# Designing an antibody against a phage tail collar protein

The target is a phage tail collar domain-containing protein from the Terrabacteria group.

Target sequence: MDCFIGQIELFPYNFVPQDWIACEGQLLQINANQALYSLLGARYGGNGSTTFGIPNLRGAEPVPGMIYCMALVGLYPMRS

Starting Fv, with VH and VL each numbered sequentially: VH: QVQLQQSGPDVVRPGVSVKISCKGSGYTFTKSAMHWVKQSHAKSLEWIGVILILINDAKYNQKFKGKAAITVDKSSSTAYLELARLTSEDSAIYYCASDVGLDPMAYWGQGTSVTVSS VL: DIVLTQSPATLSVTPGDSVSLSCRASQTAENFLHWYQQKSHESPRLLIKYATTRFSGIPSRFSGSGSGTDFTLSINSVETEDFGMYFCQQDYGSPLTFGAGTKLELK

In silico complex, binder last:
């Protein structure tokens, strides 16, 4: 089963799955994440030229120890 | 081996446009970003802009909006810098420089000299 | 714009000397600060990325330190092939900016 690029999931693991990133407000390089950038732009931070940000969801977890993660790889969500 | 090969030098009159090419090889061209950098005779370096090649999205230093246009031809692995309405202030060496992976401007072309003379 | 101020403008040294080149940012660049070398009539060459990490193939005599607004490039035991210009560059903010450079030259 594929996921969409940028899809956010709540995981009960003590690790971040391969091809996912924890949603902690970090900056990513656009050149390595161009498809994700086309979806998010710089709305969560970054310089909008070489870096962009992802959401910070630390502390929003419904259960302590769970992790919100964002998919870096997957299907591009097309608009209808 | 990563290589960026730029077009040769240009001597042009004021008011004309020039288009500089930069061909990349030895890496996955579309999984990269291409920067353009101006170096004047005072040796200062100015960032012109960057093109995100996969999504064909160009971003510019505000100082160069209206002066510079950055484009890419993915099929030939070639990026272009077009400079409009040239004046003597545009005389410089112009470099392409590629971000590959997490290596910022890790690979540079040999530079293209542009001379604007009356 | 984040202005990068490099000092000194010129360093005159003898091979074997150890030197430090300074780069100060007008506002924080965090660790998004990179160092480039440009020898006479050559293209710039990446030395140090993200303030402290040597790029592949760069000799260990080059090292970088600092974060935020104060950054240093150190060359331990300068060799004759090291003479040229050294630039810092930030990509924390847009536009990306370069310092004016430090010229390293033979005394």
């Amino acid at each position: 089963m594929d996921c969409f690029i940028g899809q956010i999931e709540l995981f009960p693991y003590n690790f971040v799955p391969q091809d996912w990133i924890a949603c902690e407000g970090q900056l990513l390089q656009i050149n390595a994440n161009q498809a994700l950038y086309s979806l998010l732009g710089a709305r969560y931070g970054g310089n909008g030229s070489t870096t962009f940000g992802i959401p910070n969801l630390r502390g929003a977890e419904p259960v302590p120890g769970m992790i919100y993660c964002m998919a870096l790889v997957g299907l591009y969500p097309m608009r209808s | 081996q990563v290589q960026l090969q730029q077009s040769g030098p240009d001597v042009v009159r004021p008011g004309v446009s020039v288009k500089i090419s930069c061909k990349g090889s030895g890496y996955t061209f579309t999984k990269s970003a291409m920067h353009w950098v101006k170096q004047s005779h005072a040796k200062s370096l100015e960032w012109i802009g960057v093109i995100l090649i996969l999504i064909n999205d160009a971003k510019y230093n505000q100082k160069f909006k209206g002066k510079a246009a950055i484009t890419v031809d993915k099929s030939s692995s070639t990026a272009y810098l077009e400079l409009a309405r040239l004046t003597s202030e545009d005389s410089a060496i112009y470099y392409c420089a590629s971000d590959v992976g997490l290596d910022p401007m890790a690979y540079w072309g040999q530079g293209t000299s542009v001379t604007v003379s009356s | 714009d984040i202005v990068l101020t490099q000092s000194p403008a010129t360093l005159s040294v003898t091979p074997g000397d150890s030197v430090s080149l300074s780069c100060r940012a007008s506002q924080t660049a965090e660790n998004f600060l990179h160092w480039y070398q440009q020898k006479s009539h050559e293209s710039p060459r990446l030395l140090i990325k993200y303030a402290t990490t040597r790029f592949s193939g760069i000799p260990s005599r080059f090292s970088g330190s600092g974060s935020g607004t104060d950054f240093t490039l150190s060359i331990n035991s300068v060799e004759t092939e090291d003479f040229g210009m050294y630039f810092c560059q930030q990509d924390y903010g847009s536009p990306l900016t370069f310092g004016a450079g430090t010229k390293l030259e033979l005394k």

All structures and binding outcomes here are computed, not measured.

## Trial 1

Problem: VH Leu54 contacts target Gln34, Asp57 grazes target Tyr37, and Leu102 rests on target Gln29. What follows from changing VH leucine 54 to isoleucine, aspartate 57 to leucine and leucine 102 to tryptophan?

Solution: The variant is predicted to bind much more weakly than the start, which remains the incumbent. No reliable pose emerges, so crowding by tryptophan is only a guess.

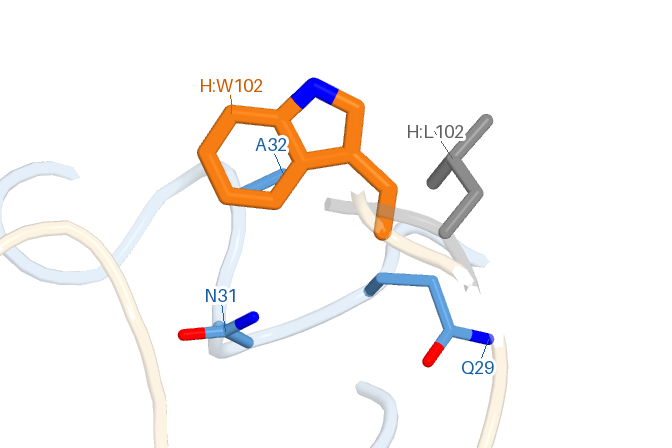
VH leucine 102 (gray) to tryptophan (orange), near target Gln29, Asn31 and Ala32 (blue). Dashes in these pictures mark polar contacts in a single prediction; the text follows the consensus of the predictions, so the two can differ.

## Trial 2

Problem: VH Leu102 meets target Gln29, VL Tyr92 brushes target Leu27 and Asn47, and VL Ser94 hydrogen-bonds to target Ser49. What about VH leucine 102 to valine, with VL tyrosine 92 to tryptophan and serine 94 to tyrosine?

Solution: This greatly underperforms in silico, with no dependable pose. Larger rings may not fit against the target's Asn47–Thr50 loop.

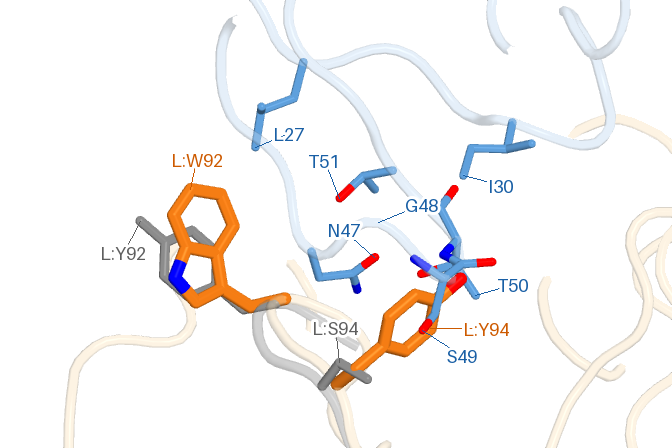
VL tyrosine 92 to tryptophan and serine 94 to tyrosine, overlaid on the earlier pose near target Leu27, Asn47 and Ser49.

## Trial 3

Problem: VH Lys59 hydrogen-bonds to target Tyr37, while Leu102 contacts target Gln29. How do VH lysine 59 to histidine and leucine 102 to histidine fare?

Solution: They are predicted to weaken binding. VH His59 bonds to the target's Gly48 backbone instead, VH His102 only skims target Ala32, and VL Ser94 loses its hydrogen bond. Histidine may lack lysine's reach.

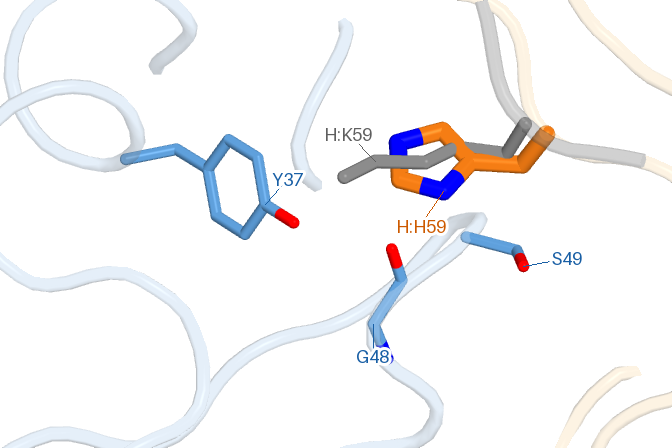
VH lysine 59 to histidine, beside target Tyr37, Gly48 and Ser49.

## Trial 4

Problem: VL Phe32 lies against target Leu27 and Thr51, and VL Leu96 against target Thr50. What comes of VL phenylalanine 32 to histidine and leucine 96 to methionine?

Solution: Predicted binding is far weaker, and the pose is uncertain. A polar ring and a more flexible chain could both loosen the packing.

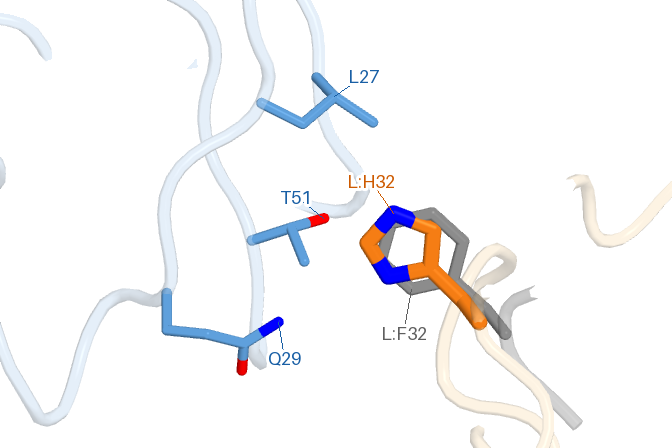
VL phenylalanine 32 to histidine, near target Leu27, Gln29 and Thr51.

## Trial 5

Problem: VH Ile53 and VL Asp91 make backbone hydrogen bonds to target Gln34 and Asn47, respectively. What happens with VH isoleucine 53 to leucine and VL aspartate 91 to threonine?

Solution: The pair outperforms in silico and becomes the incumbent. In a shifted pose, VL Thr91 bonds to target Gln29 through side chain and backbone, while VH Leu53 hardly reaches target Gln34. Engaging Gln29 may drive the gain, though neither substitution is tested alone.

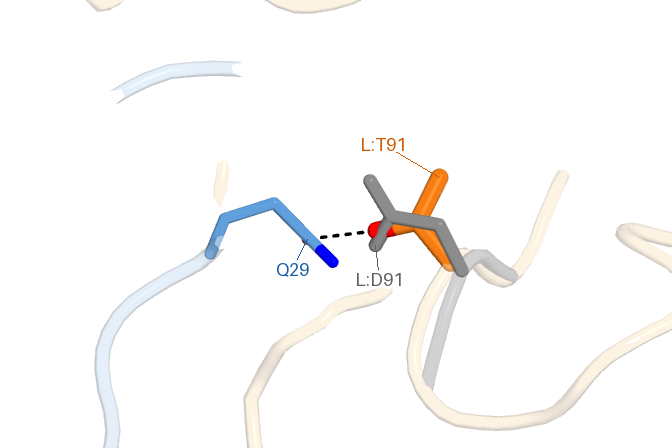
VL aspartate 91 to threonine at target Gln29, with the old binder overlaid on the new pose.

## Trial 6

Problem: VH Leu52 touches target Asn31 and Gln34, VL Phe32 covers target Leu27–Gln29 and Thr51, and VL Thr91 bonds to target Gln29. What about VH leucine 52 to phenylalanine, plus VL phenylalanine 32 to tyrosine and threonine 91 to glutamate?

Solution: This design is predicted to bind more tightly, and all three carry forward. The pose shifts again. VH Phe52 adds target Ile30 and Ser49, VL Glu91 hydrogen-bonds to target Gln29 and Thr50, and VL Tyr32 keeps only target Leu27. The broader ring and longer carboxylate plausibly bridge neighboring parts of the target.

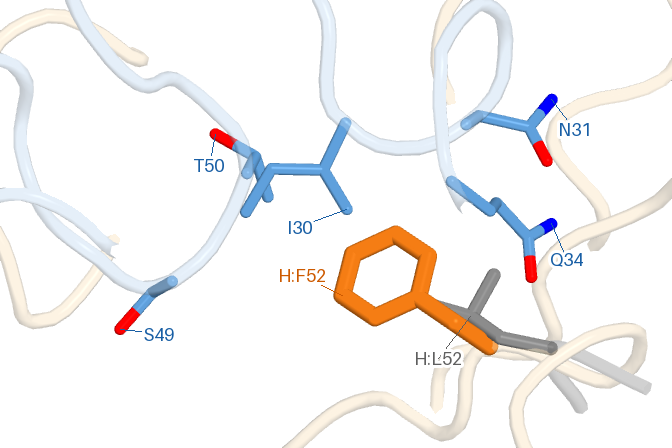
VH leucine 52 to phenylalanine, among target Ile30, Asn31, Gln34 and Ser49.

## Trial 7

Problem: VH Ile55 sits against target Gln34 and Ser38, and VL Tyr92 grazes target Asn47. How do VH isoleucine 55 to methionine and VL tyrosine 92 to arginine compare?

Solution: They underperform the incumbent in silico. VH Met55 loses target Ser38, and VL Arg92 remains peripheral. Isoleucine's branched shape may suit this helix better.

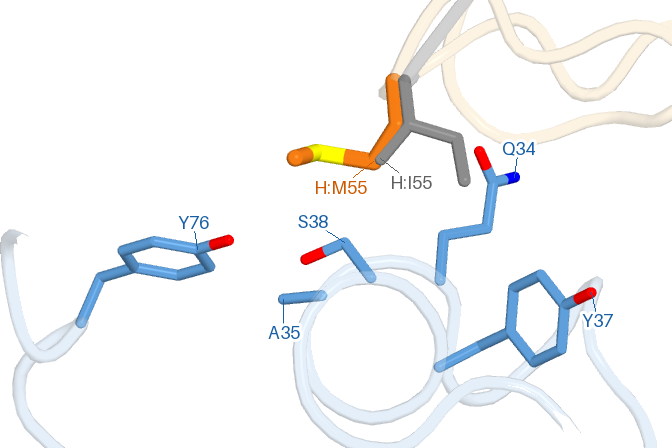
VH isoleucine 55 to methionine, near target Gln34, Tyr37 and Ser38.

## Trial 8

Problem: VH Phe52 nestles among target Ile30, Asn31, Gln34 and Ser49, while VH Lys59 bonds to target Tyr37. What follows VH phenylalanine 52 to tryptophan and lysine 59 to leucine?

Solution: Binding is predicted to weaken sharply, with no trustworthy pose. Tryptophan may overfill the site, and leucine cannot supply lysine's hydrogen bond.

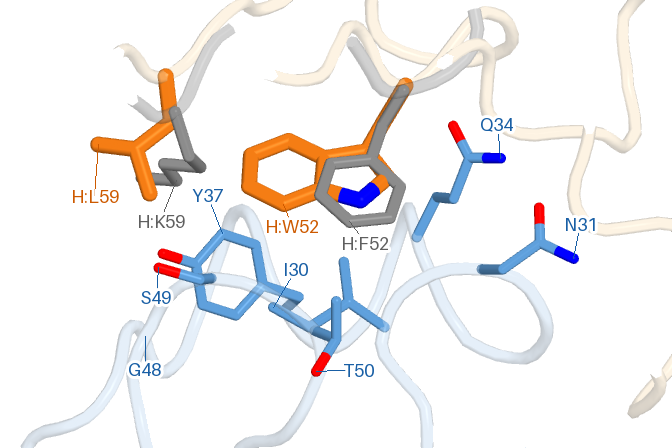
VH phenylalanine 52 to tryptophan and lysine 59 to leucine, near target Gln34, Tyr37 and Ser49.

## Trial 9

Problem: VH Lys31 skims target Asn31 and Gln34, and VH Ile55 contacts target Gln34 and Ser38. What about VH lysine 31 to threonine and isoleucine 55 to asparagine?

Solution: The variant is predicted to bind far more weakly. VH Thr31 stays marginal, while VH Asn55 loses the packing and a backbone hydrogen bond to target Gln34. This suggests that position 55 needs a hydrophobic side chain.

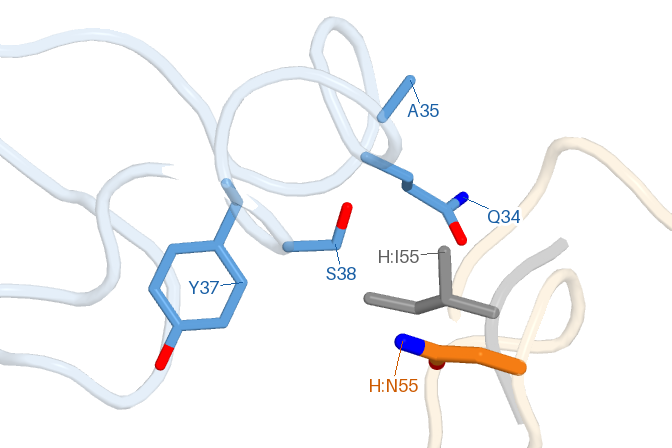
VH isoleucine 55 to asparagine, beside target Gln34 and Ser38.

## Trial 10

Problem: VH Asp99 touches target Asn31, VH Asp103 has no lasting contact, and VL Glu91 bonds to target Gln29 and Thr50. What results from VH aspartate 99 to glutamate, VH aspartate 103 to serine and VL glutamate 91 to aspartate?

Solution: Predicted binding is about unchanged, so the incumbent stays. The shorter VL Asp91 drops those bonds, but VH Glu99 adds a backbone hydrogen bond to target Asn31, perhaps compensating.

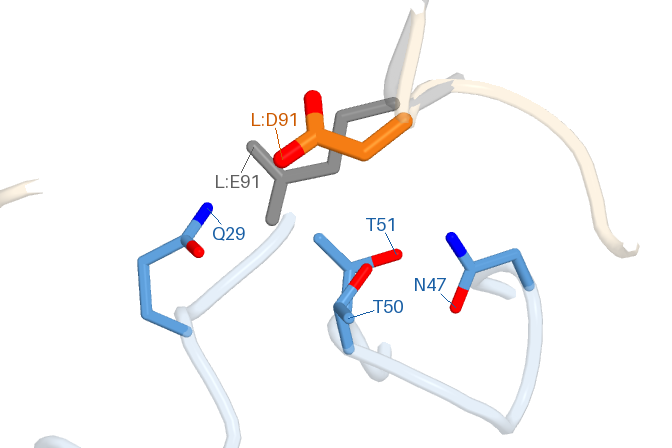
VL glutamate 91 to aspartate, near target Gln29, Asn47 and Thr50.

## Trial 11

Problem: VH Asp57 brushes target Tyr37, VL Glu91 links target Gln29 and Thr50, and VL Gly93 grazes target Asn47. How do VH aspartate 57 to glutamate, VL glutamate 91 to histidine and VL glycine 93 to proline perform?

Solution: They underperform heavily in silico. VL His91 keeps target Gln29 but loses target Thr50, and the others remain peripheral. Aspartate also lost Thr50, so contacts alone explain little; proline may strain the binder's loop.

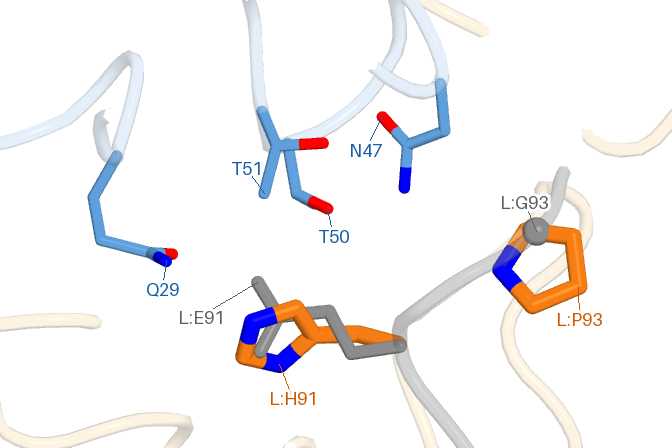
VL glutamate 91 to histidine and glycine 93 to proline, near target Gln29, Asn47 and Thr50.

## Trial 12

Problem: VH Ser32 and Ala33 form backbone hydrogen bonds with target Gln34 and Asn31, respectively. What comes of VH serine 32 to asparagine and alanine 33 to aspartate?

Solution: The substitutions are predicted to strengthen binding, and both are kept. Those bonds persist, VH Asn32 adds one to target Asn31, and VH Lys31 gains a backbone bond to target Gln34. A richer polar network around these amides probably helps.

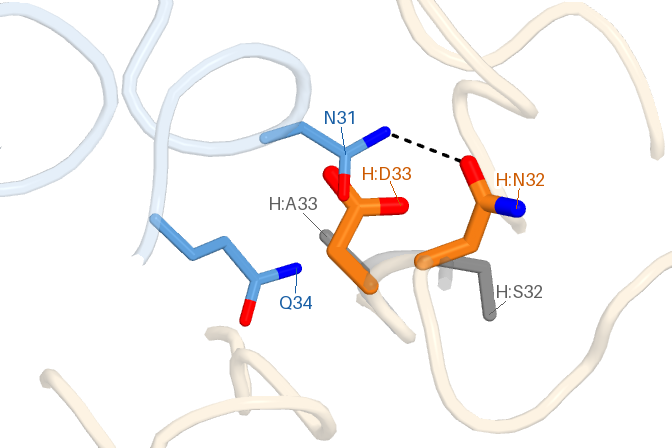
VH serine 32 to asparagine and alanine 33 to aspartate, beside target Asn31 and Gln34.

## Trial 13

Problem: VH Ile55 rests on target Gln34 and Ser38, and VL Tyr50 hydrogen-bonds to target Gln29. What about VH isoleucine 55 to serine and VL tyrosine 50 to valine?

Solution: Much weaker binding is predicted, without a reliable pose. Both smaller side chains may fall short of their partners.

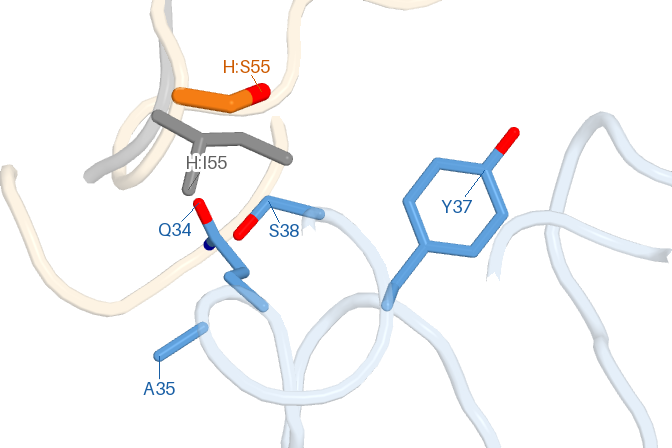
VH isoleucine 55 to serine, overlaid on the earlier pose near target Gln34 and Ser38.

## Trial 14

Problem: VH Leu54 lies against target Gln34, and VL Leu96 against target Thr50. How do VH leucine 54 to valine and VL leucine 96 to tyrosine fare?

Solution: The pair underperforms by a wide margin in silico and cannot be placed with confidence. Both sites may prefer leucine's shape, consistent with trials 1 and 4, though neither is changed alone.

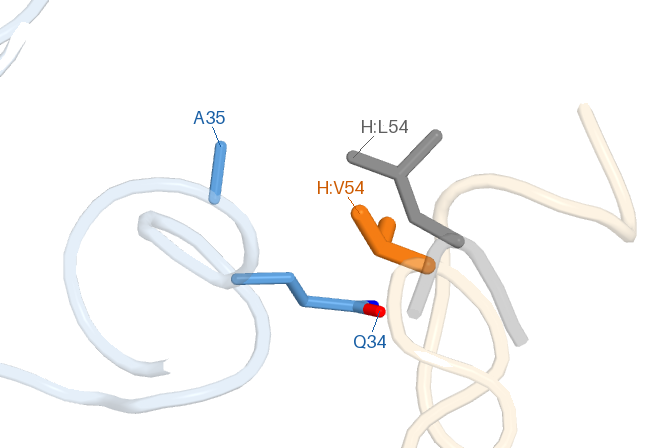
VH leucine 54 to valine, overlaid on the earlier pose near target Gln34 and Ala35.

## Trial 15

Problem: VH Phe52 contacts target Ile30, Asn31, Gln34 and Ser49, VH Leu53 now has a backbone bond to target Gln34, and VL Thr53 has no stable contact. What follows VH phenylalanine 52 to tyrosine, VH leucine 53 to isoleucine and VL threonine 53 to glutamate?

Solution: The variant is predicted to bind more tightly and becomes the incumbent. VH Tyr52 preserves the packing and hydrogen-bonds to the target's Ser49 backbone. VH Ile53 only grazes target Gln34 and VL Glu53 finds no steady partner, making the added hydroxyl the likeliest, though unproven, cause.

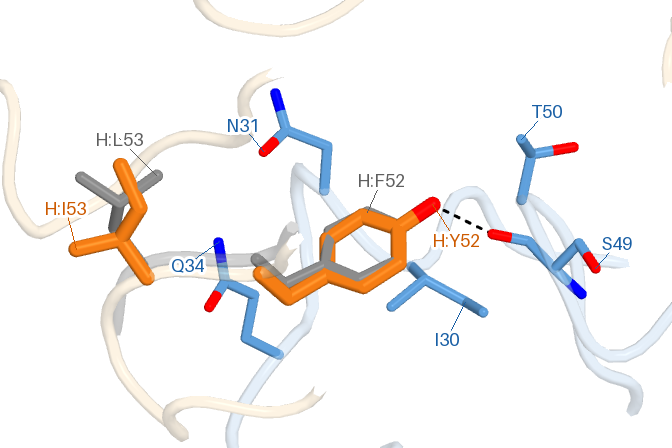
VH phenylalanine 52 to tyrosine and leucine 53 to isoleucine, near target Asn31, Gln34 and Ser49.

## What this target wants

The best design combines trials 5, 6, 12 and 15, with VH position 53 back at isoleucine. It has a confidently modelled interface and is predicted to bind far more tightly than the start.

Final sequence: VH: QVQLQQSGPDVVRPGVSVKISCKGSGYTFTKNDMHWVKQSHAKSLEWIGVIYILINDAKYNQKFKGKAAITVDKSSSTAYLELARLTSEDSAIYYCASDVGLDPMAYWGQGTSVTVSS VL: DIVLTQSPATLSVTPGDSVSLSCRASQTAENYLHWYQQKSHESPRLLIKYATERFSGIPSRFSGSGSGTDFTLSINSVETEDFGMYFCQQEYGSPLTFGAGTKLELK

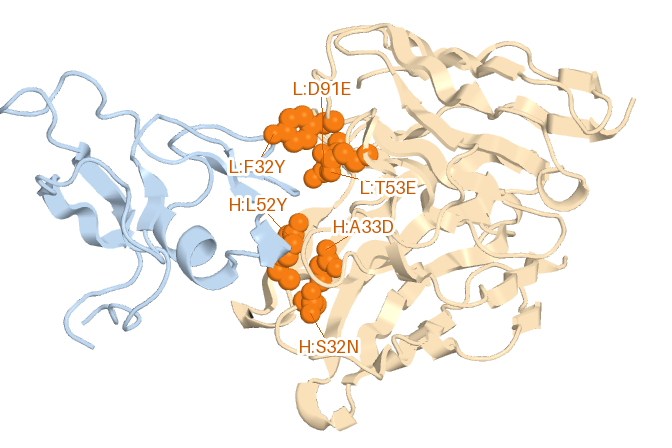
The final complex, with the target pale blue, the binder pale orange and side chains differing from the start as orange spheres.

Around target Asn31 and Gln34, the predictions favor polar VH Asn32 and Asp33, with a single aromatic ring at VH 52, preferably tyrosine, reaching across to target Ser49. They favor hydrophobic VH Leu54 and Ile55 along the target's Gln34–Ser38 helix, and a long hydrogen-bond donor, VH Lys59, at target Tyr37.

On VL, they favor Tyr32 against target Leu27, hydrogen-bonding Tyr50 and Glu91 at target Gln29, small Ser94 at target Ser49, and Leu96 against target Thr50. Aspartate at VL 91 is tolerated in one combination.

They disfavor replacing VH Ile55, especially with polar residues, placing tryptophan at VH 52 or 102, and adding bulky rings or proline beside the target's Asn47–Thr50 loop. Because substitutions always come in groups, each single-position preference remains an inference.